The starting design is a 64-residue helical minibinder directed at Cmr5, a CRISPR type III-B/RAMP module-associated protein from Gammaproteobacteria. All structures here are modeled, and every binding outcome is a prediction drawn from them rather than a measurement.

Target sequence: MAKKHKPAGPPKYRKDAPATQPPAAVSVSRDLPPSPSAREEPRDRGTPEQQRARFALDRIKALAEEWRNDLKTQKEFNSHASAMPFMIRANGLGQTAAFYRRKGTDHVYYRLYALLGDWLAQAERPFDGKPDLLAAITQSEQDAYLAAQIESLLFLDWVKKLASAFLAREDEADEGGVAS

Starting binder: SLLEELKALYKERQPDADDDEADLFGEILIKVMGEDDAKEKFKSMSPSQLEDLREFVRFMLKNQ

Modelled complex:
């Protein structure tokens, strides 16, 4: 077993590494401007926050229509969407994804699992082209996984707020205050 | 001692919770919210929010 090596610079921690750049050496291309030569319409898609919001809004509106006569499922989705960011912060993206997958594809948990997986699989997102969340997680390198965890929190903040705005909430009957 | 307070509050709302469940719930709440905000977050949880997190805690205990 050659370890070798630590070759080099001890990049056990990126903070110590002489490679001072952020997660990617060409992260400056993420600063701006985007690479217009690869995509001729990046500004037509809006800022990252607008892209998150538009994607979430389209999907939440589709769910509202699908469940228009199923207020119980709307309330369950709202509750689970509100809890998912907390669970990611508590135990990480991987265990949270497993938790949301555990009841099969017919359960409301799966709808959040799939929604997040679809978002992270969009072009230029951490799991580009890999929409099944657990498969993407288990195949990812640590840098992609950590980026996906951060992106999940940013995206799910929009999902939580839009679910509260467009789907029935439990506190509507219980007077629990604002939807979380 | 904050952890012990949160465990006691949790058991008041979930009387059938065992000590492992209450301990893990309190640790998670402190980790995510921080010591200054954990009690207020707990008090603001609706019954369905609490039940969601309880199921998650039980899931974590099974997958230790």
């Amino acid at each position: 077993m050659a370890k070798k090596h630590k070759p080099a610079g001890p990049p056990k921690y990126r903070k110590d590494a002489p490679a001072t750049q952020p997660p990617a050496a060409v992260s400056v291309s993420r600063d701006l401007p985007p690479s217009p030569s690869a995509r001729e319409e990046p500004r037509d898609r809006g800022t990252p926050e607008q892209q998150r919001a538009r994607f979430a809004l389209d999907r939440i509106k589709a769910l509202a229509e699908e469940w228009r006569n199923d207020l119980k499922t709307q309330k369950e989705f709202n509750s689970h969407a509100s809890a998912m960011p907390f669970m990611i912060r508590a135990n990480g993206l991987g265990q949270t994804a497993a938790f949301y997958r555990r009841k099969g594809t017919d359960h409301v948990y799966y709808r959040l699992y799939a929604l997040l997986g679809d978002w992270l699989a969009q072009a230029e997102r951490p799991f580009d082209g890999k929409p099944d969340l657990l498969a993407a997680i288990t195949q990812s390198e640590q840098d992609a996984y950590l980026a996906a965890q951060i992106e999940s929190l940013l995206f799910l903040d929009w999902v939580k707020k839009l679910a509260s705005a467009f789907l029935a909430r439990e506190d509507e009957a219980d007077e629990g205050g604002v939807a979380s | 001692s904050l952890l012990e307070e949160l465990k006691a509050l949790y058991k008041e709302r979930q009387p059938d919770a065992d000590d492992d469940e209450a301990d893990l719930f309190g640790e998670i709440l402190i980790k995510v919210m921080g010591e200054d905000d954990a009690k207020e977050k707990f008090k603001s949880m609706s019954p369905s929010q609490l039940e969601d997190l309880r199921e998650f805690v039980r899931f974590m205990l099974k997958n230790q």

The binder docks through two helices. Helix 2 sets Ile28, Leu29, Val32 and Met33 around the target's Phe86. Helix 4 lays Leu53, Phe56, Phe59 and Met60 along a stretch including target Met87, Asn91 and Phe99, while its Ser48, Asp52 and Glu55 make polar contacts. Each candidate is made from the incumbent, the best design so far, and compared with it.

## Candidate 1: V32Y/M33F/S48L

If the binder takes on V32Y/M33F/S48L, its engagement with the target will likely be severely impaired. In the incumbent, Val32 and Met33 rest against target Phe86, and Ser48 hydrogen-bonds to target Glu170. The variant adds two bulky rings, removes that hydroxyl and cannot be placed reliably. This candidate alone cannot apportion the blame.

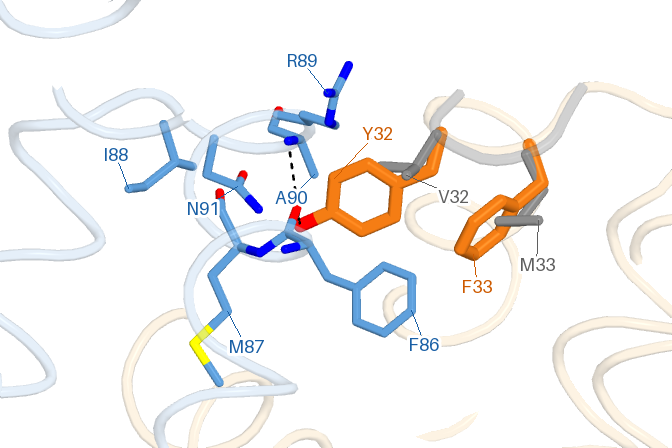
V32Y and M33F beside target Phe86 through Asn91, with old side chains gray, new ones orange and target residues blue. These views use one predicted model apiece and draw its polar contacts as dashes; the text goes by what most predictions agree on, which may be fewer bonds.

## Candidate 2: L29A

L29A is predicted to be unfavorable for binding. The binder's Leu29 leans on target Phe86, and with alanine the docking becomes uncertain. A methyl group is probably too short to cover the ring.

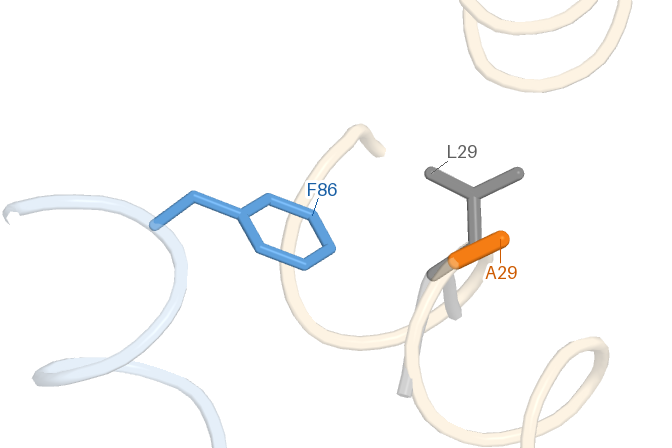
L29A beside target Phe86.

## Candidate 3: S48G

Our model suggests that S48G leaves recognition of the target about the same. Glycine gives up the hydrogen bond to target Glu170 and only grazes target Ser79, so that bond appears dispensable. The incumbent keeps its serine.

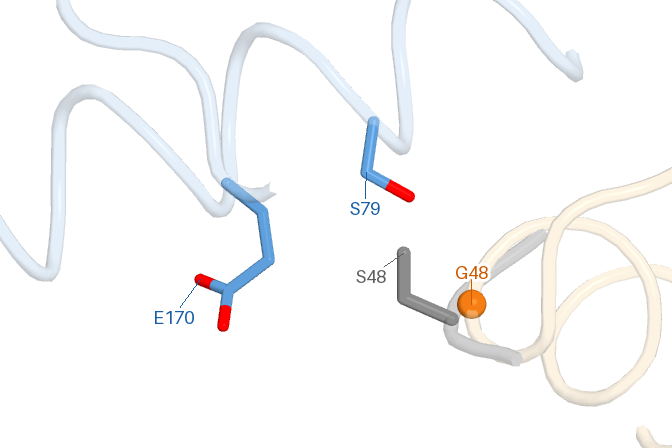
S48G with target Ser79 and Glu170.

## Candidate 4: V32Y

The V32Y variant is predicted to bind far less tightly than the incumbent. Valine nestles among target Phe86, Arg89 and Ala90, where a tyrosine ring probably lacks room, and no dependable arrangement emerges. This mutation alone could account for the first candidate's decline, though that does not clear its companions.

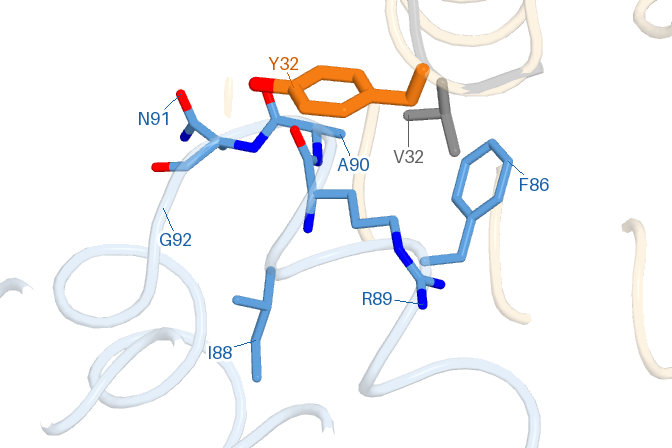
V32Y laid onto the incumbent's pose, near target Phe86, Arg89 and Ala90.

## Candidate 5: L29I

With L29I in place, the binder is expected to underperform the incumbent. Isoleucine matches leucine in size, yet the model no longer settles on a fit. It branches nearer the backbone, so, like alanine, it may fail to reach target Phe86 as leucine does.

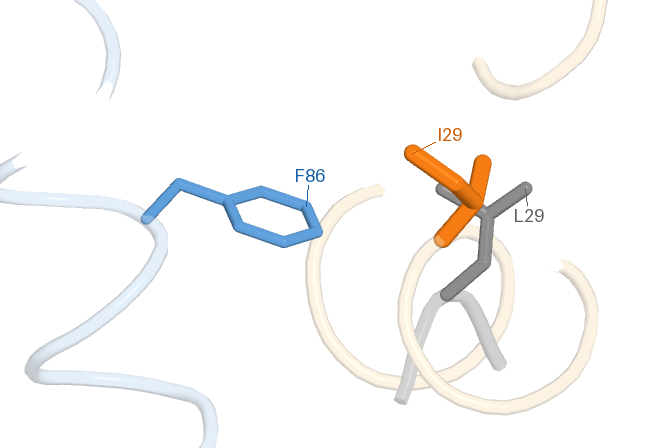
L29I next to target Phe86.

## Candidate 6: F56I

With F56I introduced, predicted affinity falls steeply. The binder's Phe56 lies among target Met87, Asn91 and Phe99, and the variant has no well-defined placement. A shorter, branched side chain probably cannot fill the space of a flat ring.

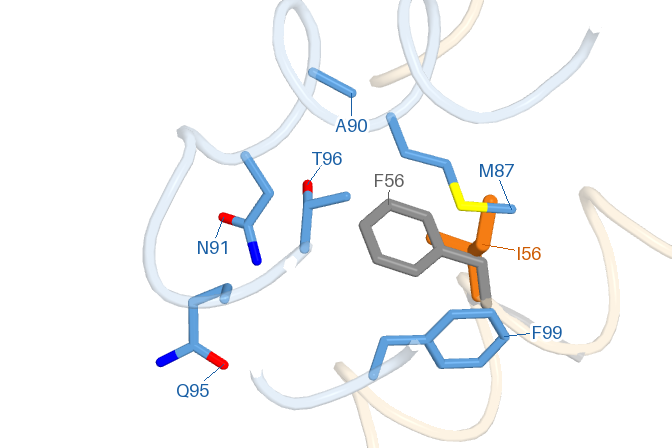
F56I superposed on the incumbent's pose, among target Met87, Asn91 and Phe99.

## Candidate 7: D52F

If the binder takes on D52F, its engagement will likely be impaired. Asp52 hydrogen-bonds to target Ser79 and His80. Phenylalanine cannot make those side-chain bonds and may crowd this polar spot; how the variant docks is unclear.

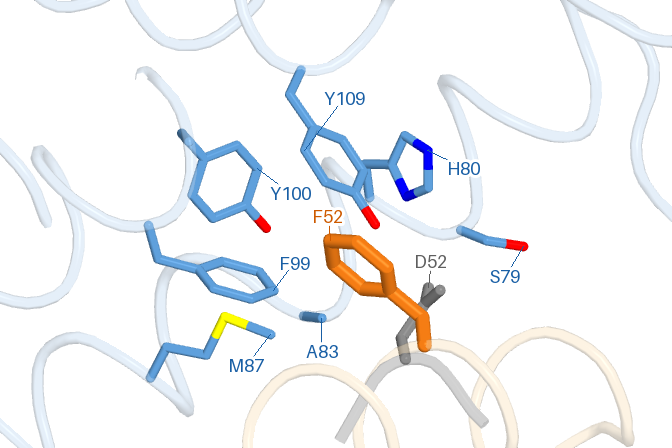
D52F near target Ser79, His80 and Tyr109.

## Candidate 8: I28N

I28N is predicted to be highly unfavorable for binding. Ile28 covers target Phe86 and Ala90, and with asparagine the complex is poorly determined. These nonpolar side chains offer an amide no hydrogen-bond partner, which likely makes it costly to bury.

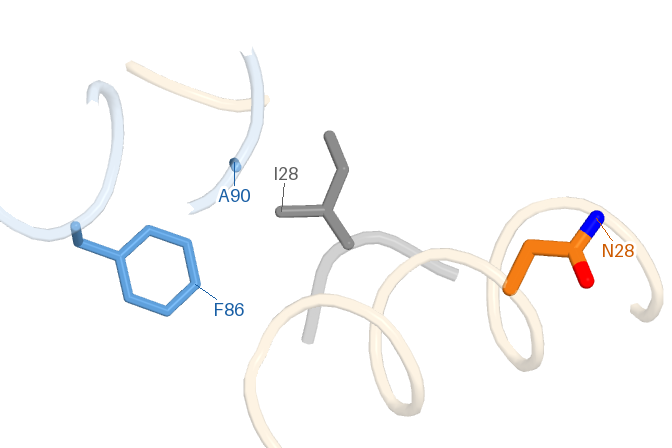
I28N laid onto the incumbent's pose, beside target Phe86 and Ala90.

## Candidate 9: F56L

Our model suggests that F56L greatly hinders recognition. Replacing the ring that meets target Met87, Asn91 and Phe99 again leaves the docking unresolved. Since leucine and isoleucine both fall short, this site seems to need aromatic size and shape as well as hydrophobicity.

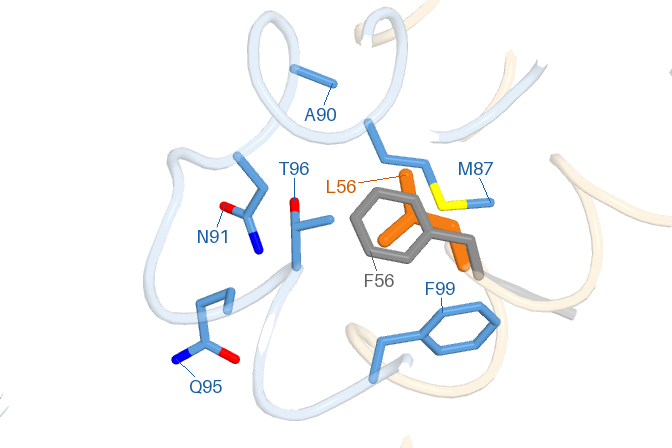
F56L superposed on the incumbent's pose, with target Met87, Asn91 and Phe99.

## Candidate 10: Q49I

The Q49I variant is predicted to bind more tightly than the incumbent. Glutamine only brushes target Ser79 and Ser82, whereas isoleucine sits against both and gains a backbone-mediated hydrogen bond with Ser79. The binder's Ser48 gains a similar bond, and its Asp52 settles against target His80. A compact nonpolar group seems to seat this end of helix 4 more closely. Q49I is carried forward.

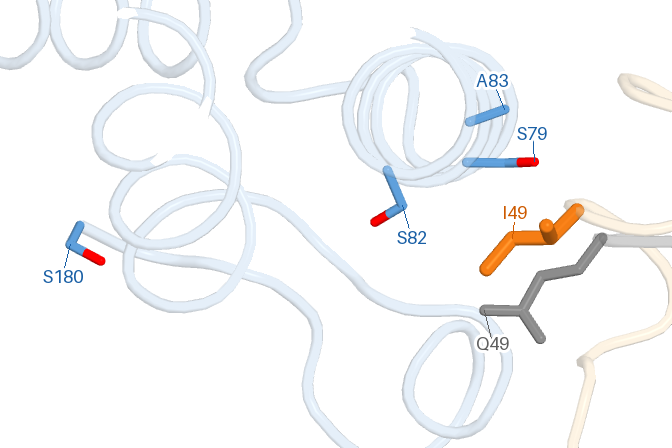
Q49I with target Ser79, Ser82 and Ala83.

## Candidate 11: L53I

With L53I in place, the binder is expected to outperform the incumbent. Leucine touches target Phe86 and Met87, while isoleucine keeps only Phe86, so the contacts do not explain the gain. L53I joins Q49I in the incumbent.

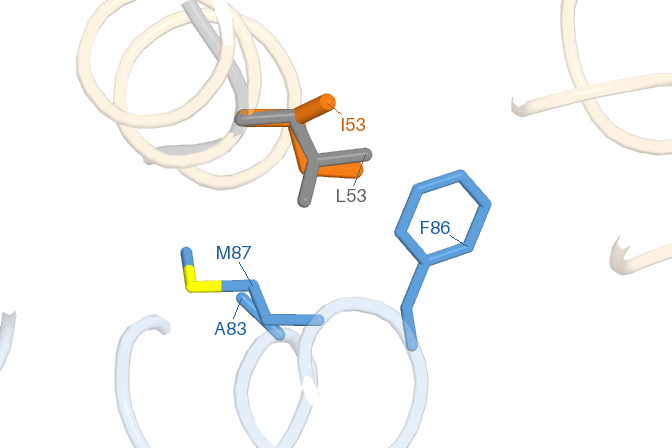
L53I near target Ala83, Phe86 and Met87.

## Candidate 12: F59Y

With F59Y introduced, predicted affinity drops sharply. Phe59 lies against target Ala98, Phe99 and Arg102; tyrosine retains the last two but loses Ala98. The added hydroxyl may push the ring out of a snug seat.

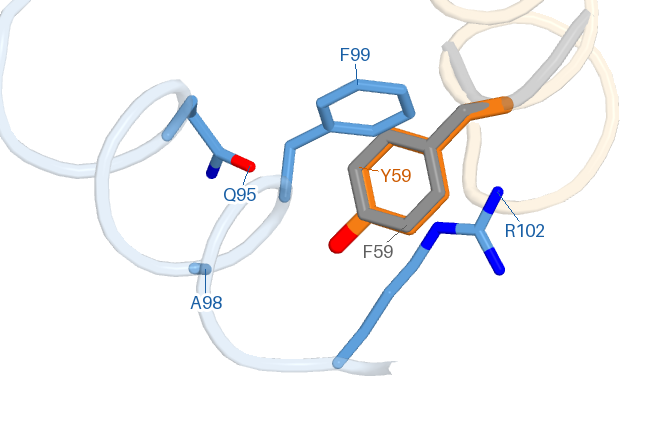
F59Y with target Ala98, Phe99 and Arg102, the old binder laid onto the new pose.

## Candidate 13: F59M

If the binder takes on F59M, its engagement will likely be badly impaired. Flexible methionine lacks the flat face that phenylalanine presents to target Ala98, Phe99 and Arg102, and the variant finds no convincing fit. Together with tyrosine, this suggests a site suited to an unsubstituted ring.

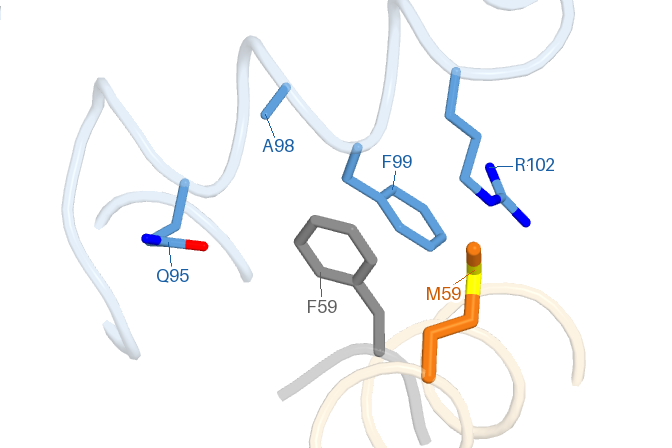
F59M laid onto the incumbent's pose, beside target Ala98, Phe99 and Arg102.

## Candidate 14: I28M

I28M is predicted to be highly favorable for binding. Methionine meets the same target residues as isoleucine, Phe86 and Ala90. Elsewhere, the binder's Lys31 now rests on Ala90 and its Met60 reaches target Gln95. The longer, pliable side chain may let both helices settle better while preserving the nonpolar character that asparagine lacks. I28M is retained.

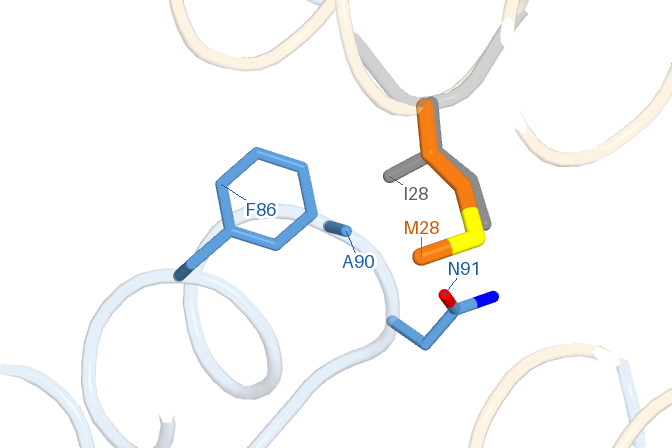
I28M with target Phe86, Ala90 and Asn91, the old binder laid onto the new pose.

## Candidate 15: M60Q

Our model suggests that M60Q makes little difference to recognition. Methionine touches target Asn91 and Gln95, and glutamine keeps only Asn91. A neutral polar side chain seems acceptable beside these amides. Met60 stays.

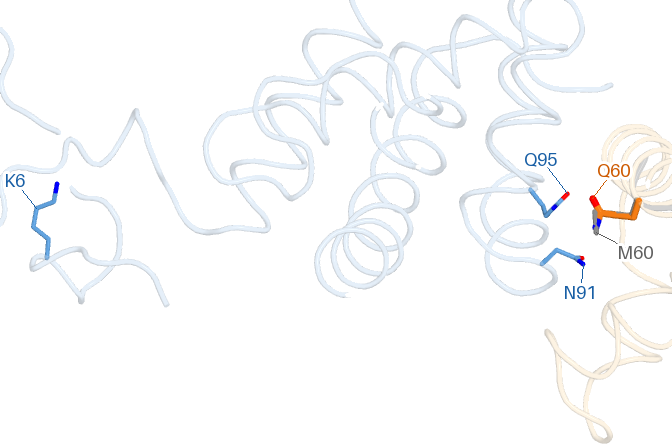
M60Q with target Lys6, Asn91 and Gln95.

## Candidate 16: M60K

The M60K variant is predicted to bind less tightly than the incumbent. Lysine keeps target Asn91 and loses Gln95, just as glutamine does, so that loss cannot by itself explain the decline. The positive charge is a plausible cause.

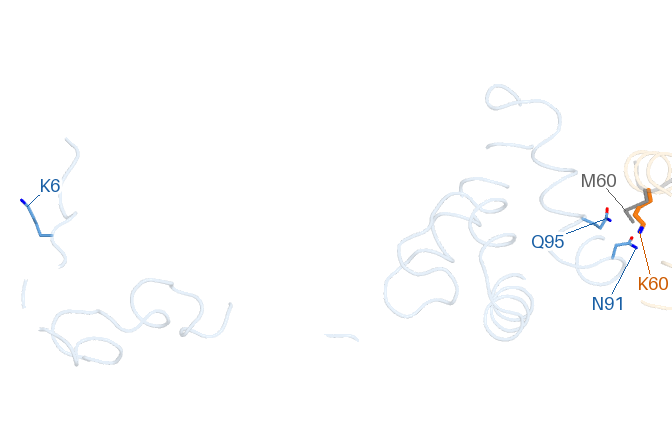
M60K near target Lys6, Asn91 and Gln95.

## Candidate 17: L9M/D23E/D52S

With L9M/D23E/D52S in place, the binder is expected to outperform the incumbent. Binder positions 9 and 23 have no persistent target contact before or after. Asp52 hydrogen-bonds to target Ser79, His80 and Tyr109 and touches Ala83; the smaller serine keeps only His80, still hydrogen-bonded.

The binder's Glu55 gains a hydrogen bond to His80 but loses its salt bridge with target Lys103. Its Ser48 loses the backbone-mediated bond with Ser79 and comes to rest on target Glu170. Removing a negative charge near Glu55 may help this rearrangement, but no mutation can be credited individually. All three are carried forward.

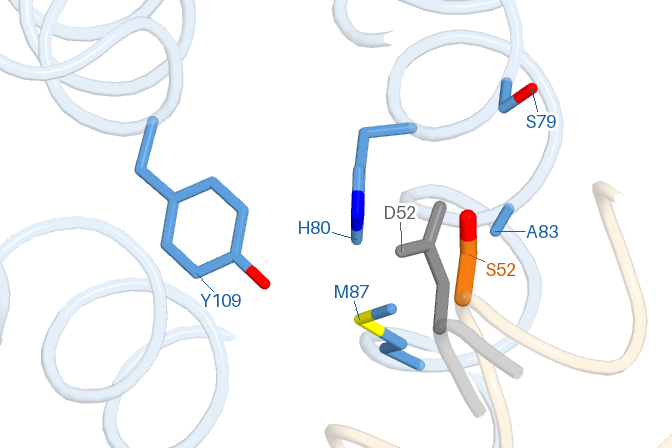
D52S with target Ser79, His80, Ala83 and Tyr109.

## Candidate 18: M60L

With M60L introduced, predicted affinity holds roughly steady. Leucine keeps target Gln95 and loses Asn91, while the binder's Phe56 picks up target Gln95 and Thr96. These shifts may offset each other, and the incumbent keeps Met60.

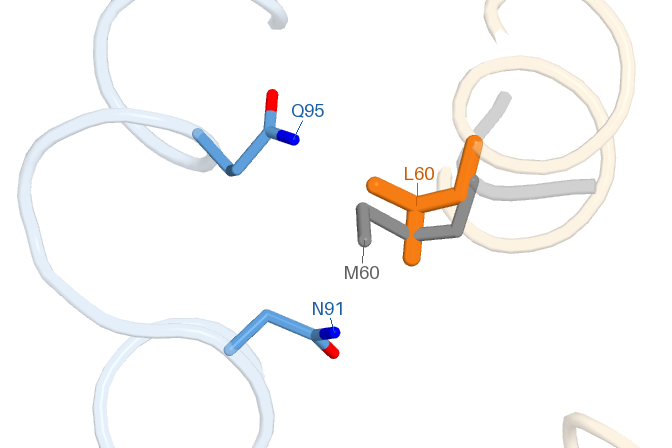
M60L beside target Asn91 and Gln95.

## The final design

The best design is candidate 17, which carries L9M/D23E/I28M/Q49I/D52S/L53I. It is predicted to bind far better than the start, and its interface is modeled with confidence.

Final binder: SLLEELKAMYKERQPDADDDEAELFGEMLIKVMGEDDAKEKFKSMSPSILESIREFVRFMLKNQ

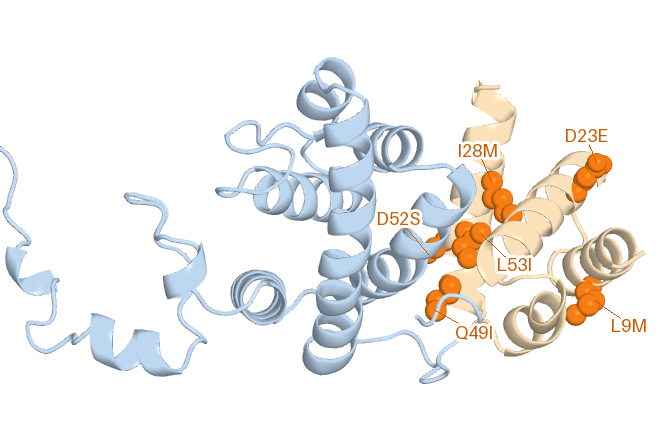
The final complex, with the target pale blue, the binder pale orange and side chains that differ from the start as orange spheres.

## What the target wants

The predictions favor a closely fitted nonpolar cluster around target Phe86 and Ala90: methionine at binder position 28, leucine at 29, a compact valine at 32 and isoleucine at 53, with Met33 alongside. They disfavor a polar amide at 28, a shortened or beta-branched side chain at 29 and a bulky ring at 32.

Around target Phe99, they favor phenylalanine at both binder positions 56 and 59. The aliphatic replacements tried are very costly, as is an added hydroxyl at 59.

Near target Ser79 through Ala83, they favor isoleucine at binder position 49 and a small polar residue at 52, rather than an aromatic one, to hydrogen-bond with target His80. The rim looks more forgiving: binder position 48 tolerates glycine, and position 60 accepts methionine, leucine or glutamine, though lysine there is predicted to weaken binding.